Student: The target is a Pseudomonas protein containing an antitoxin Xre/MbcA/ParS-like toxin-binding domain: MPSAKVPRLTGLKKLEGKPLELLLRGQDTGDDPMLILRCTSEGFELLDVVNMIATSELYQQGEMVKRITGKSVRTVRRLLKEGASVRLDTPQSVIAYQYAAALELAIEVFGRQAKAESWLEQRATYFYGYVPLDLVGHALGFRMVEEYLNQIKYGVYQ

The starting design is a 64-residue minibinder: SFYSGLTPEELQDFEELQLELIELSQQASRSSSSSSEKSRRRRRYREVMEKLSPYYTKIFSALQ

A model of the two together, with the target as the first chain:
């Protein structure tokens, strides 16, 4: 249950890196069209997801780790405290990719991270009052968000 | 605070490792890098993550 009272996953100072770039360890999808399939089939390491989340004040809210992993902040903190290498399964990794890609694309499109995060968390008329952040958690919803952002991107660069 | 499990010296090292991680990911995403340069950066990325891991353990252990 997400709420303003759910504790943050980490209190880390915001990382100035790009969310998808960090999640993928800088691997470039342009060089390898099968990259995302392989990464999500293998599963992302939890620490890479933590680094991606740390790029965003919005994503550091405790709701995000539950959206991605299906686990509470308390459970995820326990796993990180134990020091074990933890990998997400394929469904969790697909969701992590979707959130990282949506945030990075929104930042590119809106030019400022604060604007991108504000847009992601507010109801959108284009999506019939749905919140983009909620749509991104579903593969079809992510595709809608990605297509919308790309339409804006192409219009900006005409 | 989230960093209470680290000494000031450890915190400085942690932050420097985080900055190196960001720089490595930016360099690794360049499309013009040779195969050997990409391999070298991926090895270093793994090394930096291995050094960061125990700091994360200390940080989260101190939250109790």
């Amino acid at each position: 249950m997400p709420s303003a009272k759910v504790p943050r996953l980490t209190g880390l100072k915001k990382l100035e890196g790009k969310p998808l770039e960090l999640l993928l360890r800088g691997q470039d999808t342009g060089d390898d069209p099968m990259l995302i399939l392989r990464c999500t089939s293998e599963g992302f390491e939890l620490l890479d997801v933590v680094n991606m989340i740390a790029t965003s004040e919005l994503y550091q809210q405790g709701e995000m780790v539950k959206r991605i992993t299906g686990k509470s902040v308390r459970t995820v903190r326990r796993l990180l405290k134990e020091g074990a290498s933890v990998r997400l399964d394929t469904p969790q990794s697909v969701i992590a990719y979707q959130y990282a890609a949506a945030l990075e694309l929104a930042i590119e499109v809106f030019g400022r991270q604060a604007k991108a995060e504000s847009w992601l968390e507010q109801r959108a008329t284009y999506f019939y009052g749905y919140v983009p952040l909620d749509l991104v958690g579903h593969a079809l919803g992510f595709r809608m968000v990605e297509e919308y952002l790309n339409q804006i991107k192409y219009g900006v660069y005409q | 605070s989230f960093y209470s499990g680290l000494t000031p010296e450890e915190l400085q090292d942690f932050e420097e490792l985080q900055l190196e991680l960001i720089e490595l990911s930016q360099q690794a995403s360049r499309s013009s890098s040779s195969s050997s340069e990409k391999s070298r950066r991926r090895r270093r990325y793994r090394e930096v993550m291995e050094k960061l891991s125990p700091y994360y353990t200390k940080i989260f252990s101190a939250l109790q």

How does it sit on the target?

Tutor: The structures and binding effects here are computed, not measured, and may be mistaken. The binder has two helices. Its F2, Y3, F14, Q18 and I22 follow the target loop from T10 to G17, while its S25, A28 and S29 lie near target E21 and G26. Helix 2 runs past target D31, R25, L47 and N51 to reach R77, L80 and K81. This is our first working design.

Student: Binder P8, in helix 1, has no steady target contact. What does P8D do to affinity?

Tutor: Predicted affinity falls sharply, and the mutant has no reliable placement. Contacts don't explain this; proline's rigidity may help set the start of the helix.

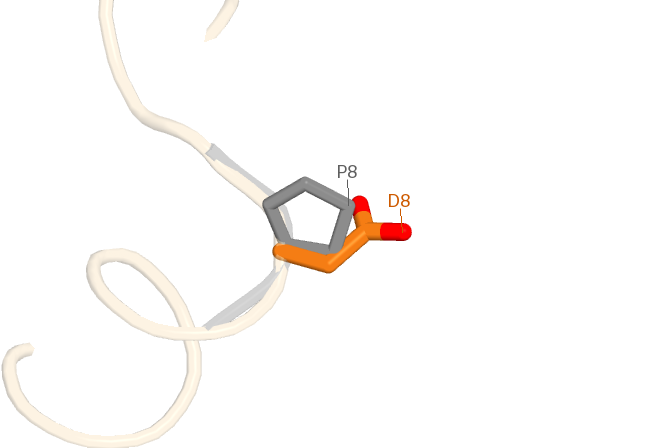
P8D overlaid on the earlier pose, with the old side chain gray, the new one orange and no target residue (otherwise blue) close enough to draw. Here and below, any dashes link polar atoms that lie close in one sampled model; the discussion ignores those that don't recur across predictions.

Student: Y56, in helix 2, rests on target L12 and L47 and hydrogen-bonds to N51. Does the Y56L mutant hold on more tightly?

Tutor: Seemingly not; its modelled grip loosens greatly, leaving its position uncertain. Leucine is hydrophobic too, but it has no hydroxyl and probably cannot span both target leucines.

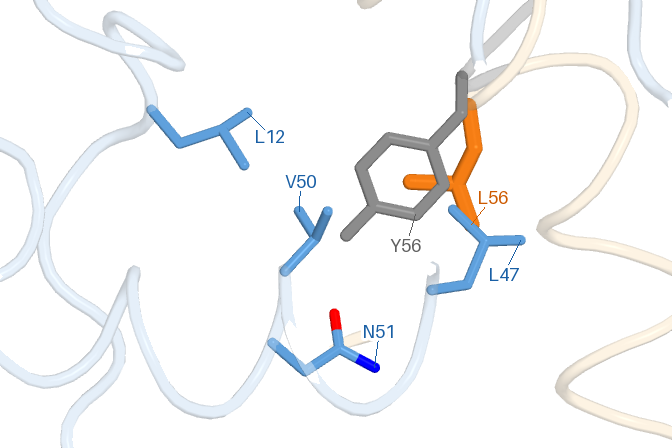
Y56L overlaid on the earlier pose, with target L12, L47, V50 and N51.

Student: I22, in helix 1, lies against target L15 and G17. Is the I22T mutant a worse binder than the working design?

Tutor: Yes, it is predicted to bind worse. Threonine keeps both contacts, and binder L21 and S25 now meet target L22. Even so, a smaller, polar side chain probably suits this nonpolar patch less well.

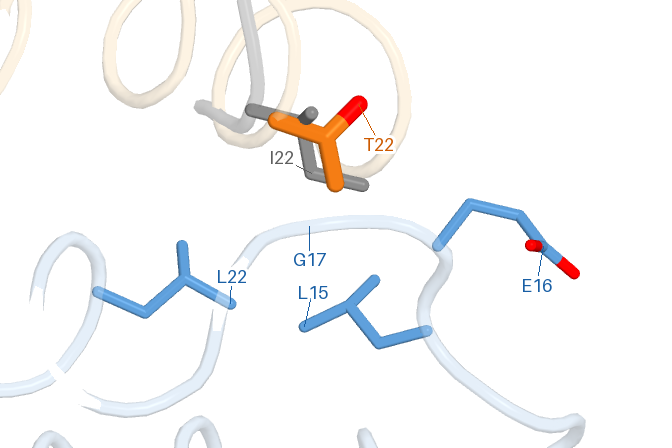
I22T with target L15, E16, G17 and L22.

Student: Binder Q18 also leans on target L15. Would Q18T be preferred for engaging the target?

Tutor: No, the predictions strongly prefer the working design. The mutant finds no convincing fit, perhaps because short, branched threonine reaches L15 poorly and is less comfortable in a helix.

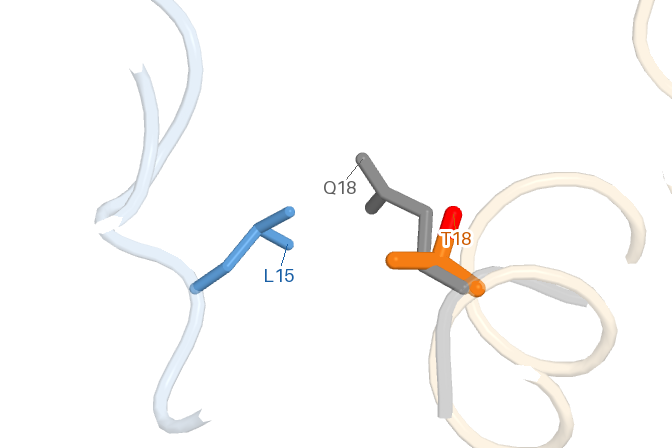
Q18T overlaid on the earlier pose, with target L15.

Student: A28, late in helix 1, touches target G26. What happens to binding with A28I?

Tutor: Computed binding decreases greatly, with no clear bound arrangement. Isoleucine adds bulk near the target backbone, but the contacts don't establish a cause.

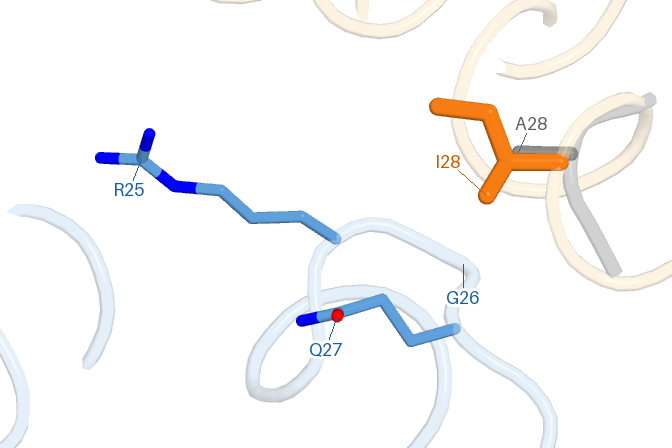
A28I overlaid on the earlier pose, with target R25, G26 and Q27.

Student: The binder's terminal Q64 hydrogen-bonds to target K81. Does Q64L improve recognition?

Tutor: No, predicted recognition is far worse, and the placement is unreliable. Leucine's side chain cannot hydrogen-bond, so the lysine probably loses a useful partner.

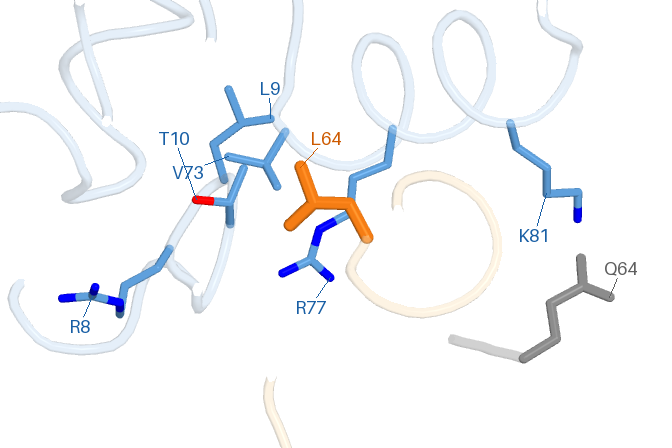
Q64L overlaid on the earlier pose, with target residues including T10, R77 and K81.

Student: M49, in helix 2, sits against target L47. How does M49H affect affinity?

Tutor: It greatly reduces modelled affinity, and no dependable pose emerges. A rigid, polar ring probably fits against leucine less well than flexible, nonpolar methionine.

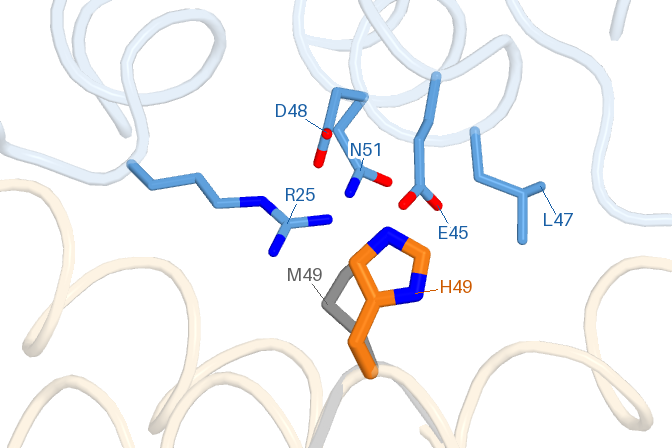
M49H overlaid on the earlier pose, with target residues including L47, D48 and N51.

Student: Q26, in helix 1, only grazes target E21. Does Q26Y tighten the hold?

Tutor: Apparently not; the predicted hold is much looser, with no settled fit. So faint an original contact doesn't explain that, though the large ring may be hard to accommodate.

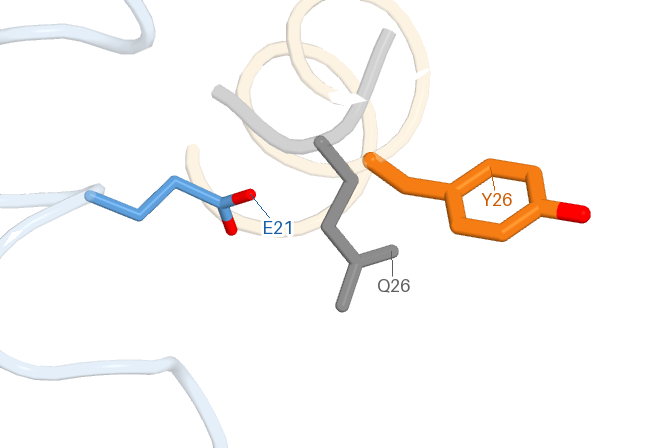
Q26Y overlaid on the earlier pose, with target E21.

Student: Y45, in helix 2, lies against target R25 and hydrogen-bonds to the backbone of L22. Does Y45G make a worse binder?

Tutor: Yes, far worse in the prediction, and its position is unresolved. Glycine removes the side chain behind both contacts and may also loosen the helix.

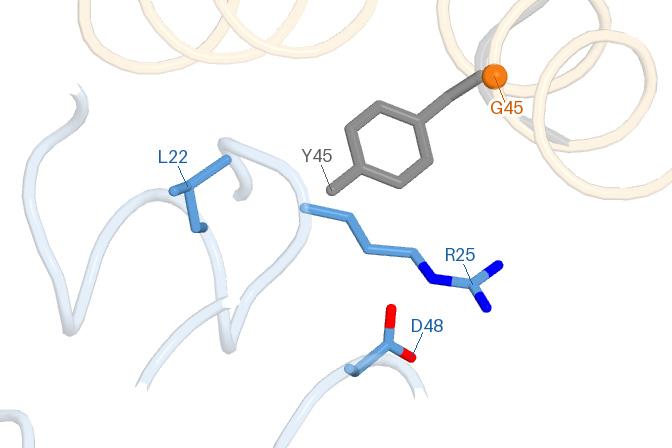
Y45G overlaid on the earlier pose, with target L22, R25 and D48.

Student: Binder S29 touches and hydrogen-bonds to target E21, and shares a backbone hydrogen bond with target G26. Would S29N be preferred?

Tutor: No, the working design is expected to bind better. Asparagine keeps both E21 interactions, but the bond to G26 disappears. Fitting the longer side chain may shift the backbone out of alignment.

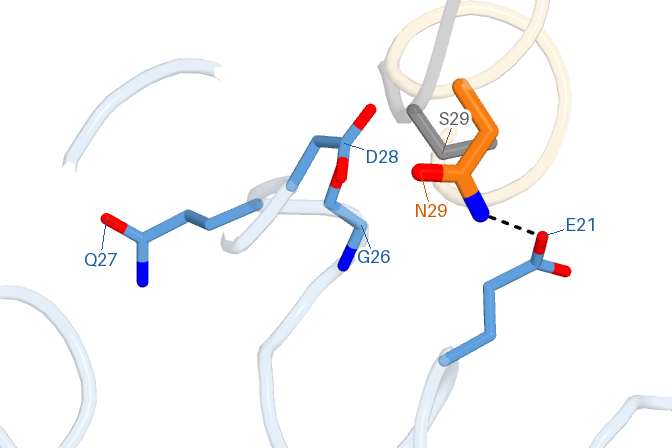
S29N with target E21, G26, Q27 and D28.

Student: Back at binder Q26, with its faint contact to target E21, what happens with Q26H?

Tutor: Predicted binding decreases. Histidine still only brushes E21, while binder S25 gains contact with target L22. Those contacts offer no clear reason for the loss.

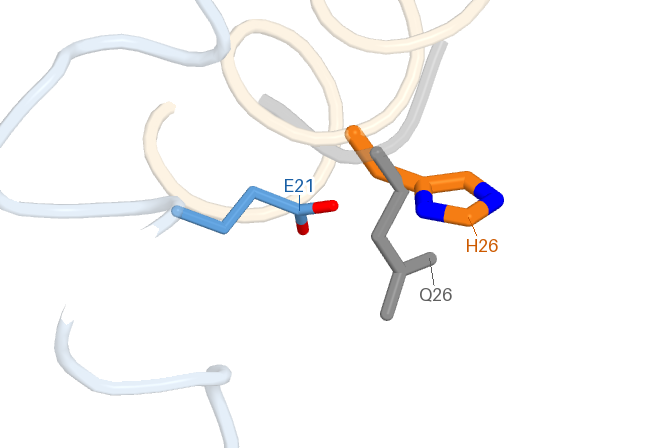
Q26H with target E21.

Student: S61, late in helix 2, touches target K81. Does S61M give better recognition?

Tutor: No, computed recognition worsens greatly, and the mutant cannot be placed with confidence. Methionine may crowd the lysine where small, polar serine fits.

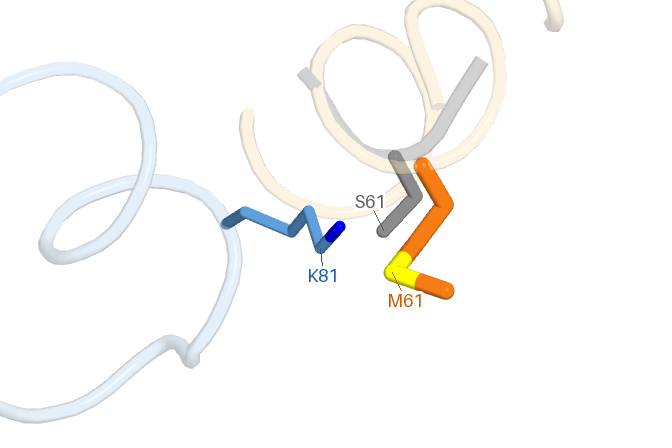
S61M overlaid on the earlier pose, with target K81.

Student: Target E21, which binder Q26 skims, is acidic. What does Q26R do to affinity?

Tutor: It reduces predicted affinity. Arginine only grazes target E16 and E21, forming no salt bridge, although binder L21 gains contact with target L22. Nearby opposite charges evidently need not pair. Why glutamine fares better than tyrosine, histidine and arginine is unclear.

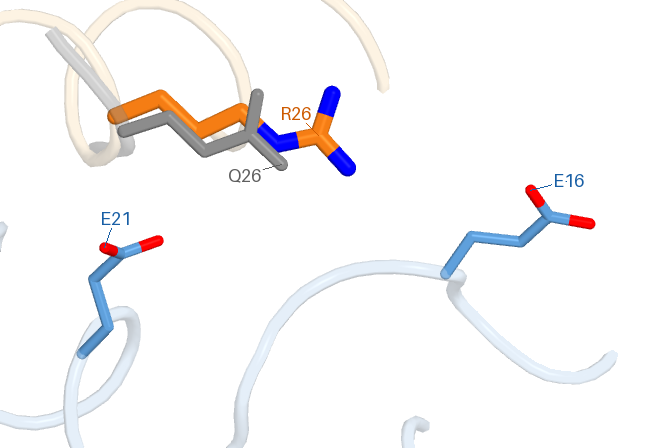
Q26R with target E16 and E21.

Student: Binder Q64 has that hydrogen bond to target K81. Does the Q64E mutant hold on more tightly?

Tutor: Seemingly yes; its modelled grip tightens, and it becomes the working design. Glutamate rests against K81 and forms a salt bridge. It keeps glutamine's reach and adds a complementary charge, which probably explains the gain and fits the loss with nonpolar leucine.

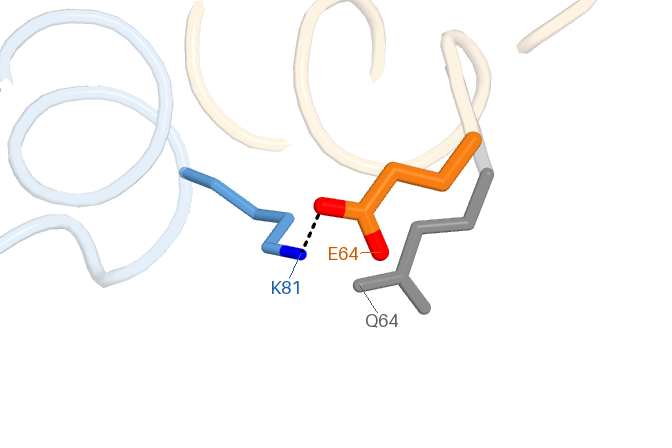
Q64E with target K81.

Student: In this design S25, in helix 1, touches and hydrogen-bonds to target E21. Is the binder worse after S25F?

Tutor: Yes, it is predicted to bind far worse, with no trustworthy pose. Phenylalanine gives up the hydroxyl and is probably too large for this close approach.

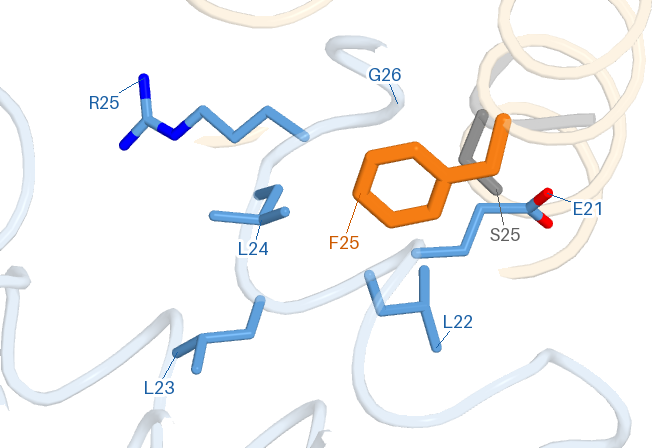
S25F overlaid on the earlier pose, with target E21 through G26.

Student: Binder A28 still touches target G26. With Q64E in place, would A28I be preferred over the working design?

Tutor: Yes, it is predicted to bind better, and the substitution is kept. Isoleucine stays against G26, while binder I22 gains contact with target L22 and binder S29 settles against target G26. The same substitution fares far worse without Q64E. Perhaps the distant salt bridge steadies the complex enough for extra bulk to help, but that is an inference.

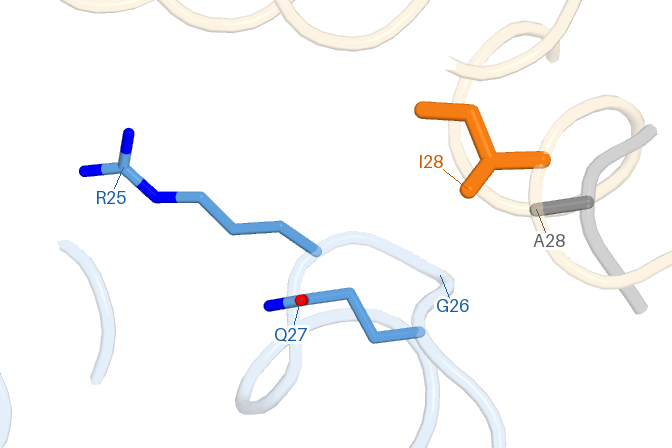
A28I with target R25, G26 and Q27.

Student: E15, in helix 1, makes only glancing contact with target K13. What happens to binding with E15F?

Tutor: Computed binding drops steeply, and the placement becomes uncertain, so the working design stays. The slight contact explains little; phenylalanine may remove a longer-range attraction to the lysine or leave a hydrophobic ring exposed.

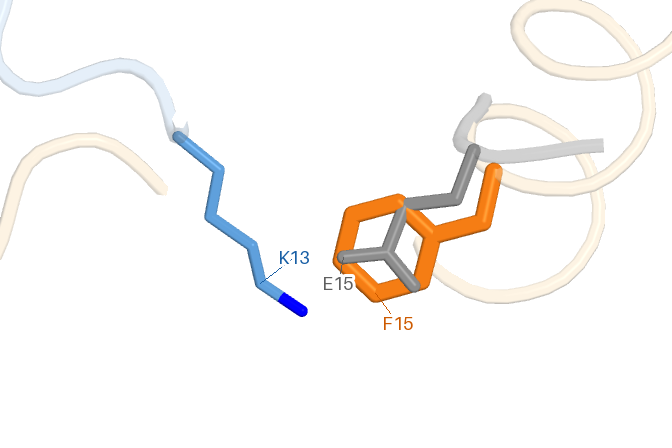
E15F overlaid on the earlier pose, with target K13.

Student: Which design is best overall?

Tutor: The A28I/Q64E mutant, which has a confidently modelled interface and is predicted to bind far better than the start: SFYSGLTPEELQDFEELQLELIELSQQISRSSSSSSEKSRRRRRYREVMEKLSPYYTKIFSALE

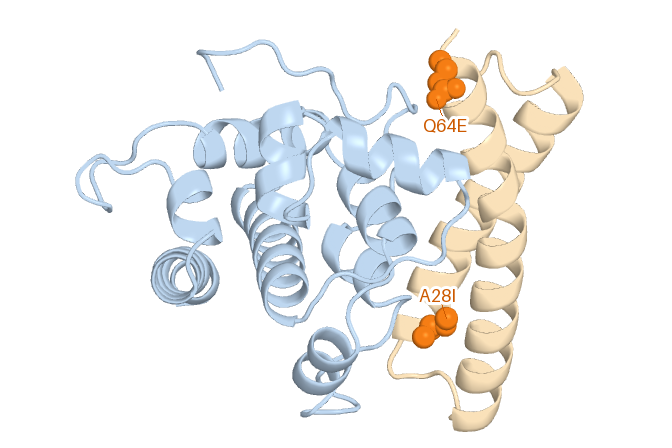
The whole final complex, target pale blue and binder pale orange, with the A28I/Q64E side chains as orange spheres.

Student: What does this target want from a binder?

Tutor: The predictions favor nonpolar cover for its leucines: binder I22 against target L15 and L22, M49 against L47, and Y56 across L12 and L47, with a hydroxyl for N51. They also favor binder Q18's reach to target L15 and Y45's ring against target R25. Binder F2, Y3, F14 and F60 add aromatic contacts, and K38 pairs with target D31, though no substitution tests these.

Near target E21, the predictions favor small hydrogen-bonding side chains at binder 25 and 29, with the backbone bond to target G26 intact. Target K81 is best served by an acidic residue at binder 64 and a small one at 61. Isoleucine at binder 28 is favored with E64 present and strongly disfavored without it, so a substitution has to be judged in its background.

The predictions argue against shrinking the interface tyrosines, making binder 22 or 49 polar, and adding bulk at 25 or 61. They also favor keeping binder P8, E15 and Q26: having little contact with the target does not make a position free to change.